A minibinder against an HxlR-family transcriptional regulator

The surface covered by the binder spanned two parts of the target, an HxlR-family transcriptional regulator from Chitinophaga. One was a helical region carrying basic, polar and hydrophobic side chains. The other was a pair of strands joined by a proline-containing loop.

The target sequence was: MEKNTISEQQAVSMTDELQLLMENNIALTNAMQVIGGKWKLLLLNSIRLDCPARFGELRKKMQDITHATLTAQLRELEQDGIIERKVYAEVPPRVEYKLTPLGITLVPIITSLCDWGEAYKNRMV

The 63-residue binder began as: PLSDEDREILEDDYENYGYAPIYSKEKVLEQLADYLERTGKTADELDEDEFYFDENGNFHERR

Folding the sequences together gives this model.
Amino acid sequence: MEKNTISEQQAVSMTDELQLLMENNIALTNAMQVIGGKWKLLLLNSIRLDCPARFGELRKKMQDITHATLTAQLRELEQDGIIERKVYAEVPPRVEYKLTPLGITLVPIITSLCDWGEAYKNRMV
Amino acid sequence: PLSDEDREILEDDYENYGYAPIYSKEKVLEQLADYLERTGKTADELDEDEFYFDENGNFHERR
């Protein structure tokens, strides 16, 4: 193997690694824009476990969340296509939230985070 | 009278509870504001399980 050939392969490999890093950082940024913050993953976990979930039930489960914060968080998740809001035109009307098919793809990620968080907590005891 | 914060919350609740296609916004907000005054609750303390609006749009307390 020629030394120039090896150097060209190494240069191409480093460029590929830099491109992969940049792409991964963009992908992580996109994910965090959708599921980041204090409340969104907690809300998704509640919605998946109590599907379908109602606004008042979510508020009670999310200790110390205000109406305004919960309203904004749910609207963002709906706008991002992660949850859907369904209105049943009964009397009185009933509004429920559930995960969309896209939102369901987050479930393995949520469970992995729960597992990691539990393991982390046990190390600190 | 409602604070600006409480009014904003009640306007959100009008949407969150699905009242928009069925009930007058003005009537719902008036009834909820009256409920908060009568119970001494703030809008953030409002619990949707404590009341409902019937098919004629009349307010009722559950219990």

All structures were modeled, so every effect on binding is a prediction rather than a measurement. Each trial altered the template, the best design up to that point, and was judged against it. Changes always refer to binder residues.

In the first trial, Asp49Ala/Phe53Tyr/Asp54Glu was computed to be unfavorable. Position 49 lay in a loop and the other two in the binder's first strand. Neither the starting design nor the variant could be placed reliably on the target, so no contacts explained the result, and the starting design remained the template.

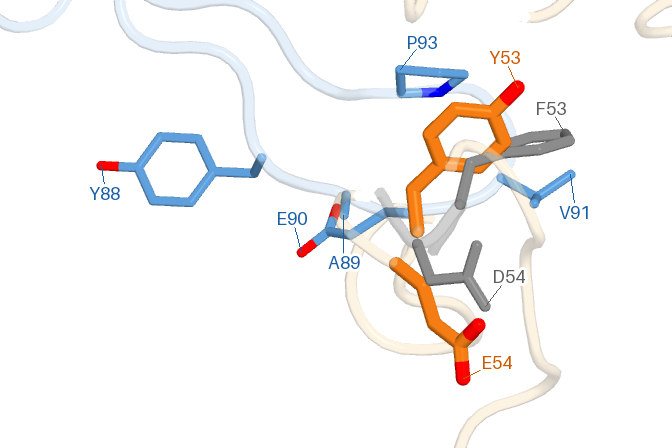
Phe53Tyr and Asp54Glu near target Ala89, Val91 and Pro93, with the old binder laid onto the new pose; old side chains are gray, new ones orange and target residues blue. Throughout, dashed lines are the polar contacts of just the one model drawn; the description keeps to bonds found in a majority of the models.

Asn16Met/Tyr17Gln/Asp44Glu was computed to be strongly favorable and became the template. The binder now had a defined position. In its first helix, Met16 rested against target Phe55, Thr71 and Leu74, a largely nonpolar patch suited to a flexible, hydrophobic side chain, while Gln17 only grazed Phe55 and nearby residues. In a loop, Glu44 formed a salt bridge and a backbone hydrogen bond with target Arg59, lay against Thr66 and hydrogen-bonded to the backbone of His67. Both sites plausibly served as anchors, although the trial did not separate the three changes.

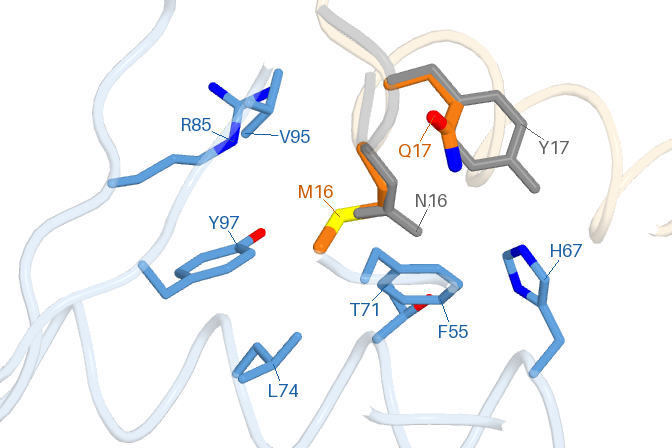
Asn16Met and Tyr17Gln beside target Phe55, Thr71, Leu74 and Arg85.

Ile9His, in the first helix, was computed to be strongly unfavorable. Ile9 had leaned on target His67, and with histidine in its place the binder had no dependable pose. The contact probably called for an aliphatic surface that the polar ring could not supply.

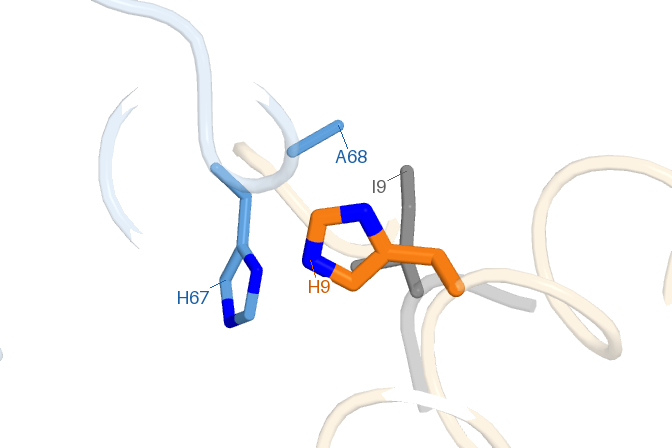
Ile9His near target His67 and Ala68, with the variant laid onto the earlier design's pose.

A strongly unfavorable effect was computed for Gln17Tyr/Tyr23Phe/Phe53Arg/Glu55Val, which also left the placement uncertain. In the template, binder Tyr23 had touched target Pro93, binder Glu55 had touched Val91, and Phe53 had brushed Val91 and Pro92. The tyrosine restored at position 17 may have been too bulky, but any of the four changes could have been responsible.

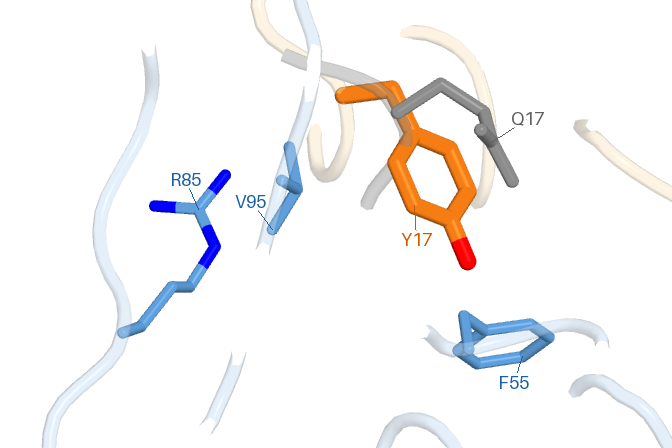
Gln17Tyr beside target Phe55, Arg85 and Val95.

Pro1Met/Met16Asn/Arg38Ala/Glu55Lys was computed to be unfavorable by a wide margin. Positions 1 and 38 made no lasting target contact, and Lys55 met target Val91 as the glutamate had. Asn16 still reached target Phe55 and hydrogen-bonded to Thr71, but no longer met Leu74, and binder Glu15 lost its salt bridge to target Arg75. The likeliest inference was that a short polar side chain covered this patch poorly, even with a hydrogen bond in compensation.

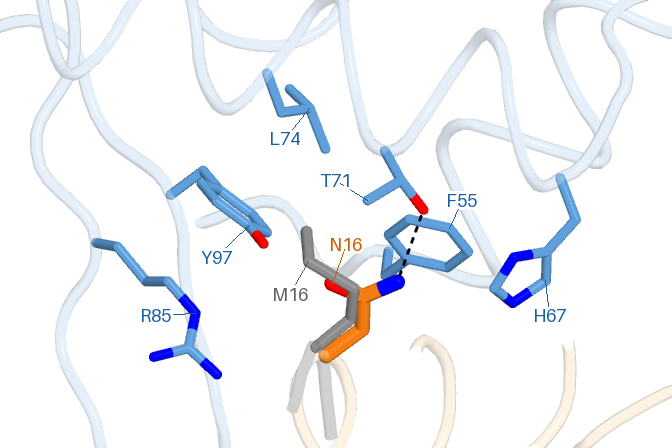
Met16Asn beside target Phe55, Thr71 and Leu74.

The conservative loop change Ile22Leu was computed to be strongly unfavorable. Leucine contacted target Ala89 and Pro93 just as isoleucine had, and the differences lay elsewhere. Binder Glu44 lost its contacts with target Thr66 and His67, and binder Asp47 its salt bridge to target Lys60. Binder Ile9, Asp12 and Glu48 gained contacts with target Ala68, Arg75 and Arg59, respectively. The altered branching may have shifted the binder as a whole.

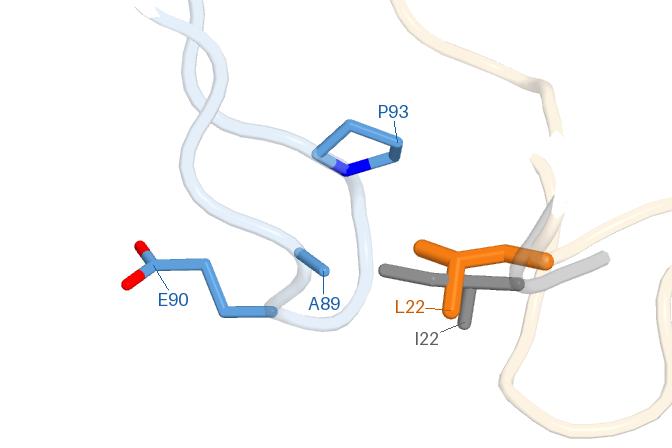
Ile22Leu beside target Ala89, Glu90 and Pro93.

For Ile9Leu/Asp13Tyr/Ile22Leu, the computed effect was unfavorable. Leu9 lay against target Ala68 instead of His67. Tyr13, a turn further along the helix, still touched His67 but lacked the aspartate's hydrogen bond, while Leu22 kept the local contacts of isoleucine. Why this combination cost less than Ile22Leu alone was not evident.

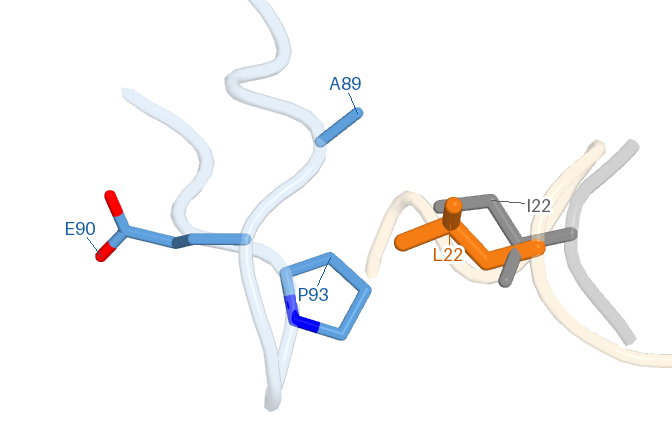
Ile22Leu, one of three changes, near target Ala89 and Pro93.

Asp12Ser/Tyr52Met/Glu55Asp was likewise computed to be unfavorable. Asp12, in the first helix, had rested on target Thr71 and formed a salt bridge with Arg75, whereas the small, neutral serine only skimmed them. Met52 gave up a faint contact with target Pro92, and Asp55 stayed against Val91. The lost charge pair was the most plausible cause.

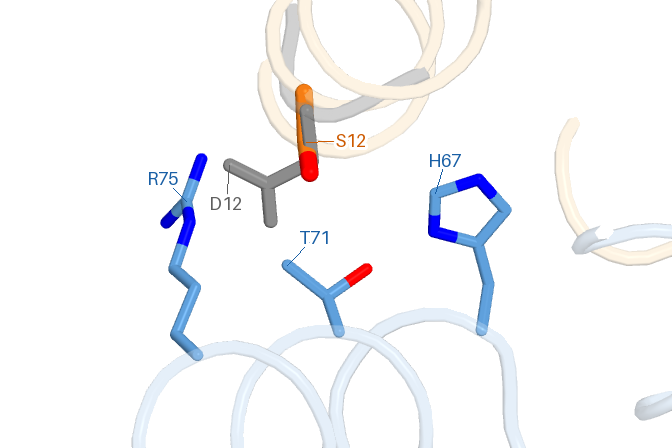
Asp12Ser beside target His67, Thr71 and Arg75.

Tyr52Gln, in the first strand, was computed to be unfavorable on its own. Both side chains made only glancing contact with target Pro92, so the interface offered no clear explanation.

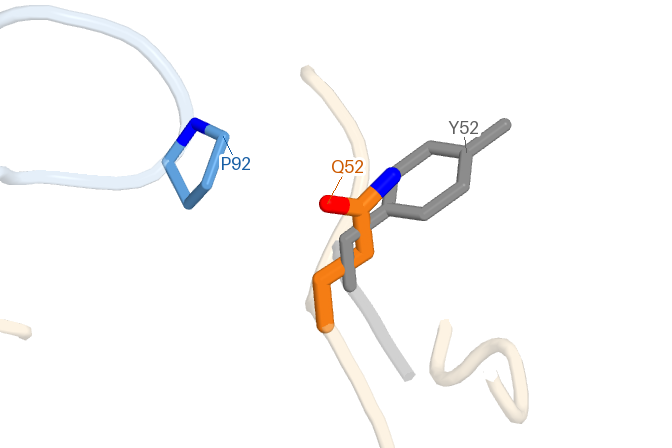
Tyr52Gln near target Pro92.

With Gly18Ala/Phe53Tyr/Asp54Gln/Glu55Lys, the computed result was strongly unfavorable, and no reliable pose remained. Gly18, in the loop after the first helix, had sat lightly against target Arg85, Val87, Pro93 and Val95, and positions 53 to 55 had bordered Val91. A methyl group at position 18 may have crowded the target or strained the turn, though that change was not tested alone.

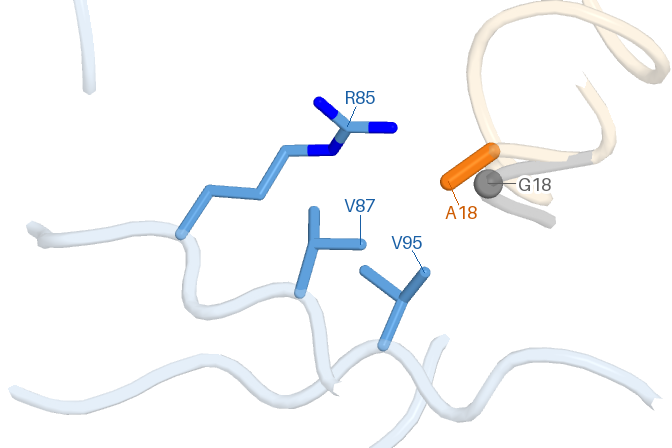
Gly18Ala beside target Arg85, Val87 and Val95.

Asp13His/Ile22Leu/Glu44Asp/Tyr52Gln was computed to be favorable, and all four changes entered the template. The shorter Asp44 preserved the glutamate's contacts with target Arg59, Thr66 and His67. Otherwise the interface thinned: His13 only brushed His67, Leu22 kept Pro93 but not Ala89, Gln52 left Pro92, and binder Leu46 lost a backbone hydrogen bond to Arg59. These contacts did not explain the gain. Since Ile22Leu and Tyr52Gln had each been unfavorable alone, their effects may have depended on the accompanying changes.

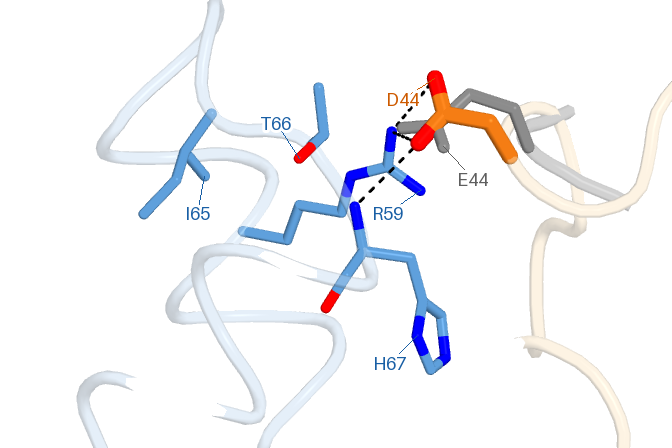
Glu44Asp beside target Arg59, Thr66 and His67.

Glu48Ala was computed to be about neutral and was not kept. This loop glutamate had only grazed target Phe55 and Gly56, and alanine made no steady contact, suggesting that the side chain contributed little.

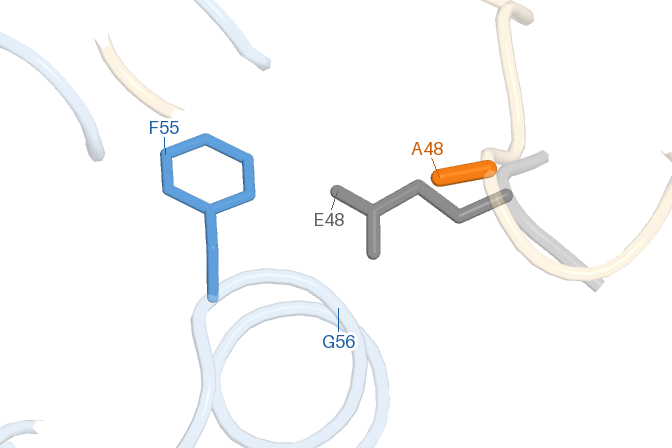
Glu48Ala near target Phe55 and Gly56.

Gln17Thr/Asp44Lys/Leu46Trp was computed to be strongly unfavorable, leaving the binder without a settled position. Gln17 and Leu46 had touched the target only lightly, whereas Asp44 had paired with target Arg59. Lysine would put like charges together there, a likely penalty, although the branched threonine in the helix or the bulky tryptophan could also have contributed.

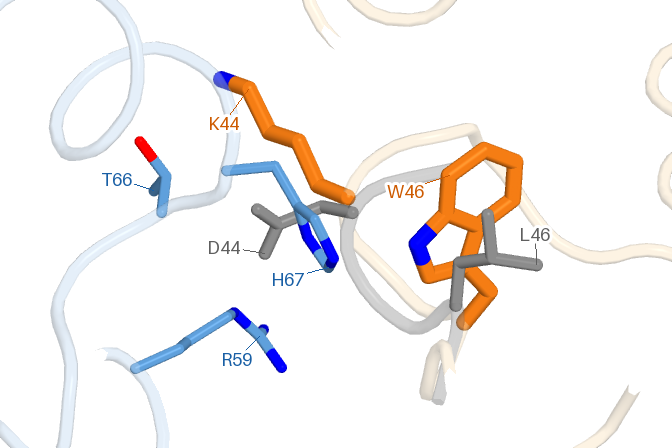
Asp44Lys and Leu46Trp near target Arg59, Thr66 and His67.

The calculation for Asp12Arg/Met16His/Asp44Ala gave a strongly unfavorable result, again with no dependable pose. Arginine replaced the acid facing target Arg75, and alanine removed the acid facing Arg59. Histidine brought a polar ring to the Phe55 and Leu74 patch, where Met16 had also made a backbone hydrogen bond to target Arg85. Each change was a plausible liability, and their shares could not be separated.

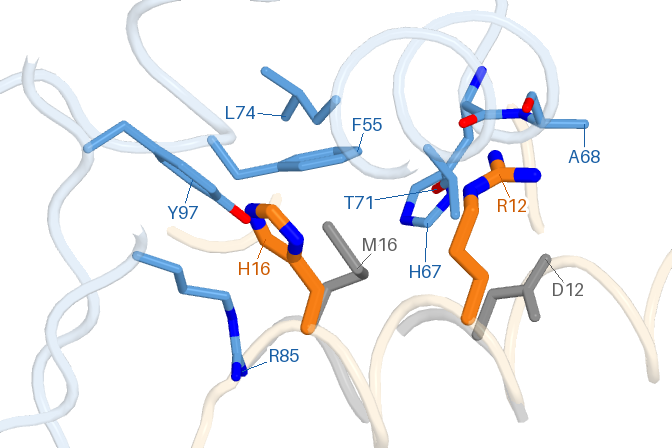
Met16His and Asp12Arg near target Phe55, Thr71 and Leu74, with the variant laid onto the earlier design's pose.

His13Gln was computed to be strongly unfavorable. Glutamine nevertheless hydrogen-bonded to target His67 and lay closely against it, where the histidine had made only slight contact. The local contacts thus failed to account for the outcome, a reminder that an added hydrogen bond need not improve a design.

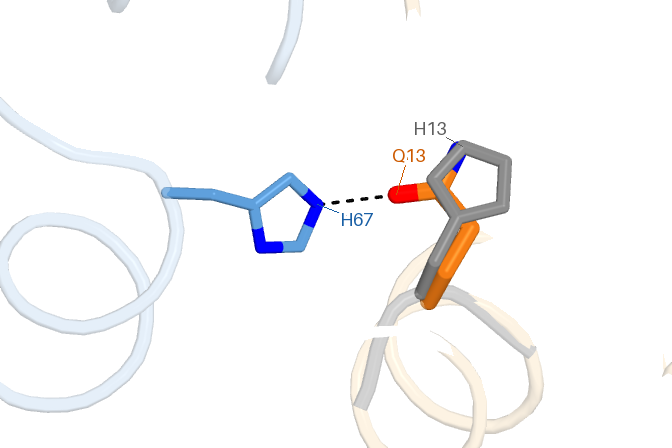
His13Gln beside target His67.

His13Phe/Asp44Glu/Glu48Pro was also computed to be strongly unfavorable. Phe13 rested against target His67, Glu44 retained the aspartate's contacts and added one with His67, and Pro48 lost a marginal contact. Little was visibly sacrificed, so the cause was uncertain. Proline may have constrained the loop, or position 13 may again have tolerated replacement poorly.

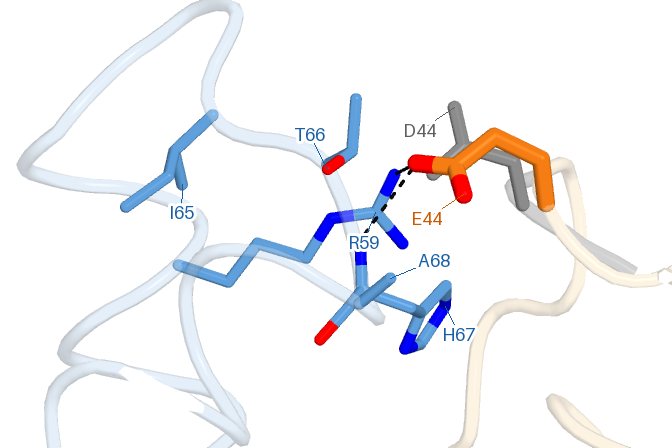
Asp44Glu beside target Arg59, Thr66 and His67.

The loop change Pro21Val was computed to be favorable and was carried into the template. Proline had made no steady target contact, whereas valine settled against target Val87 and Ala89. This added hydrophobic contact apparently outweighed the loss of the backbone hydrogen bond between binder Met16 and target Arg85.

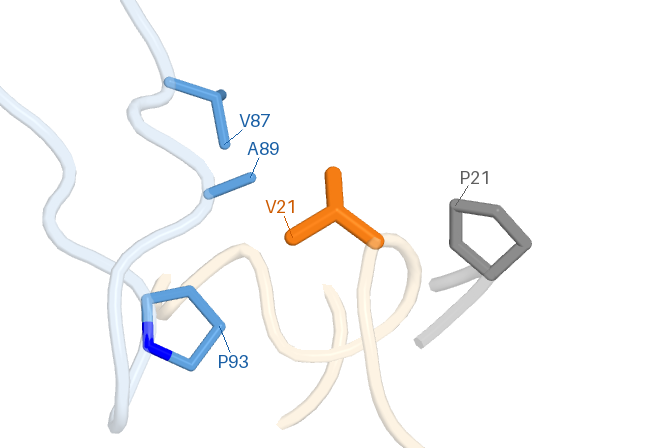
Pro21Val beside target Val87, Ala89 and Pro93.

Glu30Ala, in the second helix, was computed to make essentially no difference and was not kept. Neither side chain engaged the target.

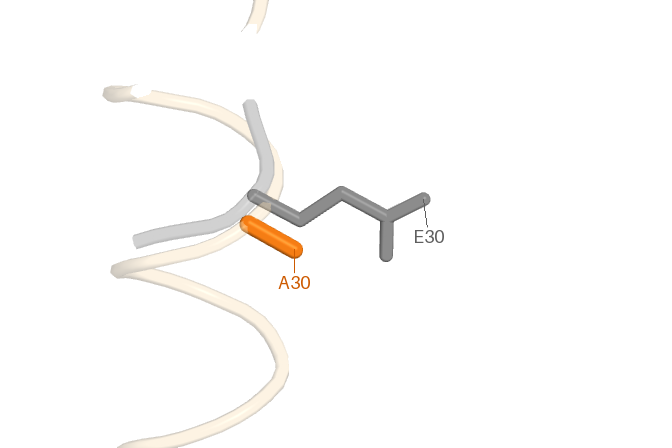
Glu30Ala, with no target residue close enough to be drawn.

The best design overall was the template carrying Pro21Val, with a confidently modeled interface and predicted binding far more favorable than at the start. It combined Asp13His, Asn16Met, Tyr17Gln, Pro21Val, Ile22Leu and Tyr52Gln, with position 44 back at its original aspartate.

Its sequence was: PLSDEDREILEDHYEMQGYAVLYSKEKVLEQLADYLERTGKTADELDEDEFQFDENGNFHERR

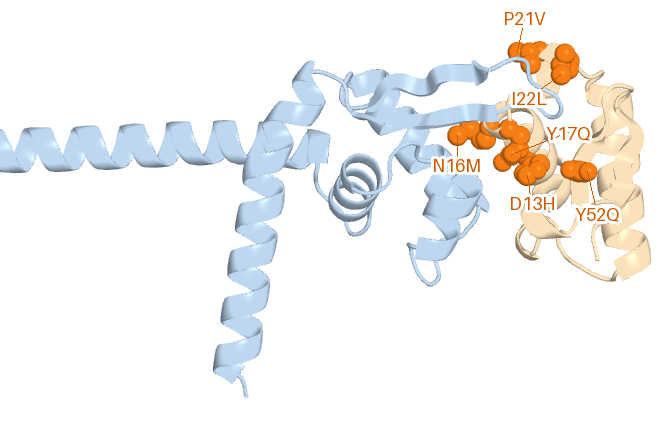
The whole final complex, with the target pale blue, the binder pale orange and side chains that differ from the start as orange spheres.

The predictions favored a hydrophobic center flanked by acids. Binder Met16 covered target Phe55, Thr71 and Leu74. On one side, binder Asp12 and Glu15 paired with target Arg75; on the other, binder Asp44 and Asp49 paired with target Arg59 and Lys60. Target His67 was best met by isoleucine at binder position 9 and histidine at 13, which hydrogen-bonded to it in the final model. The target's strands and loop, from Val87 to Pro93, suited the nonpolar surfaces of binder Val21, Leu22, Tyr19 and Tyr23, with binder Glu55 resting on Val91, although leucine at 22 was favored only in combination.

The predictions argued against histidine at 9 and against glutamine in place of His13. From combined changes, and so less firmly, they also argued against polar residues at 16, loss or reversal of the negative charge at 12 or 44, and replacement of Gln17 or Gly18. Positions 30 and 48 accepted alanine with little predicted effect.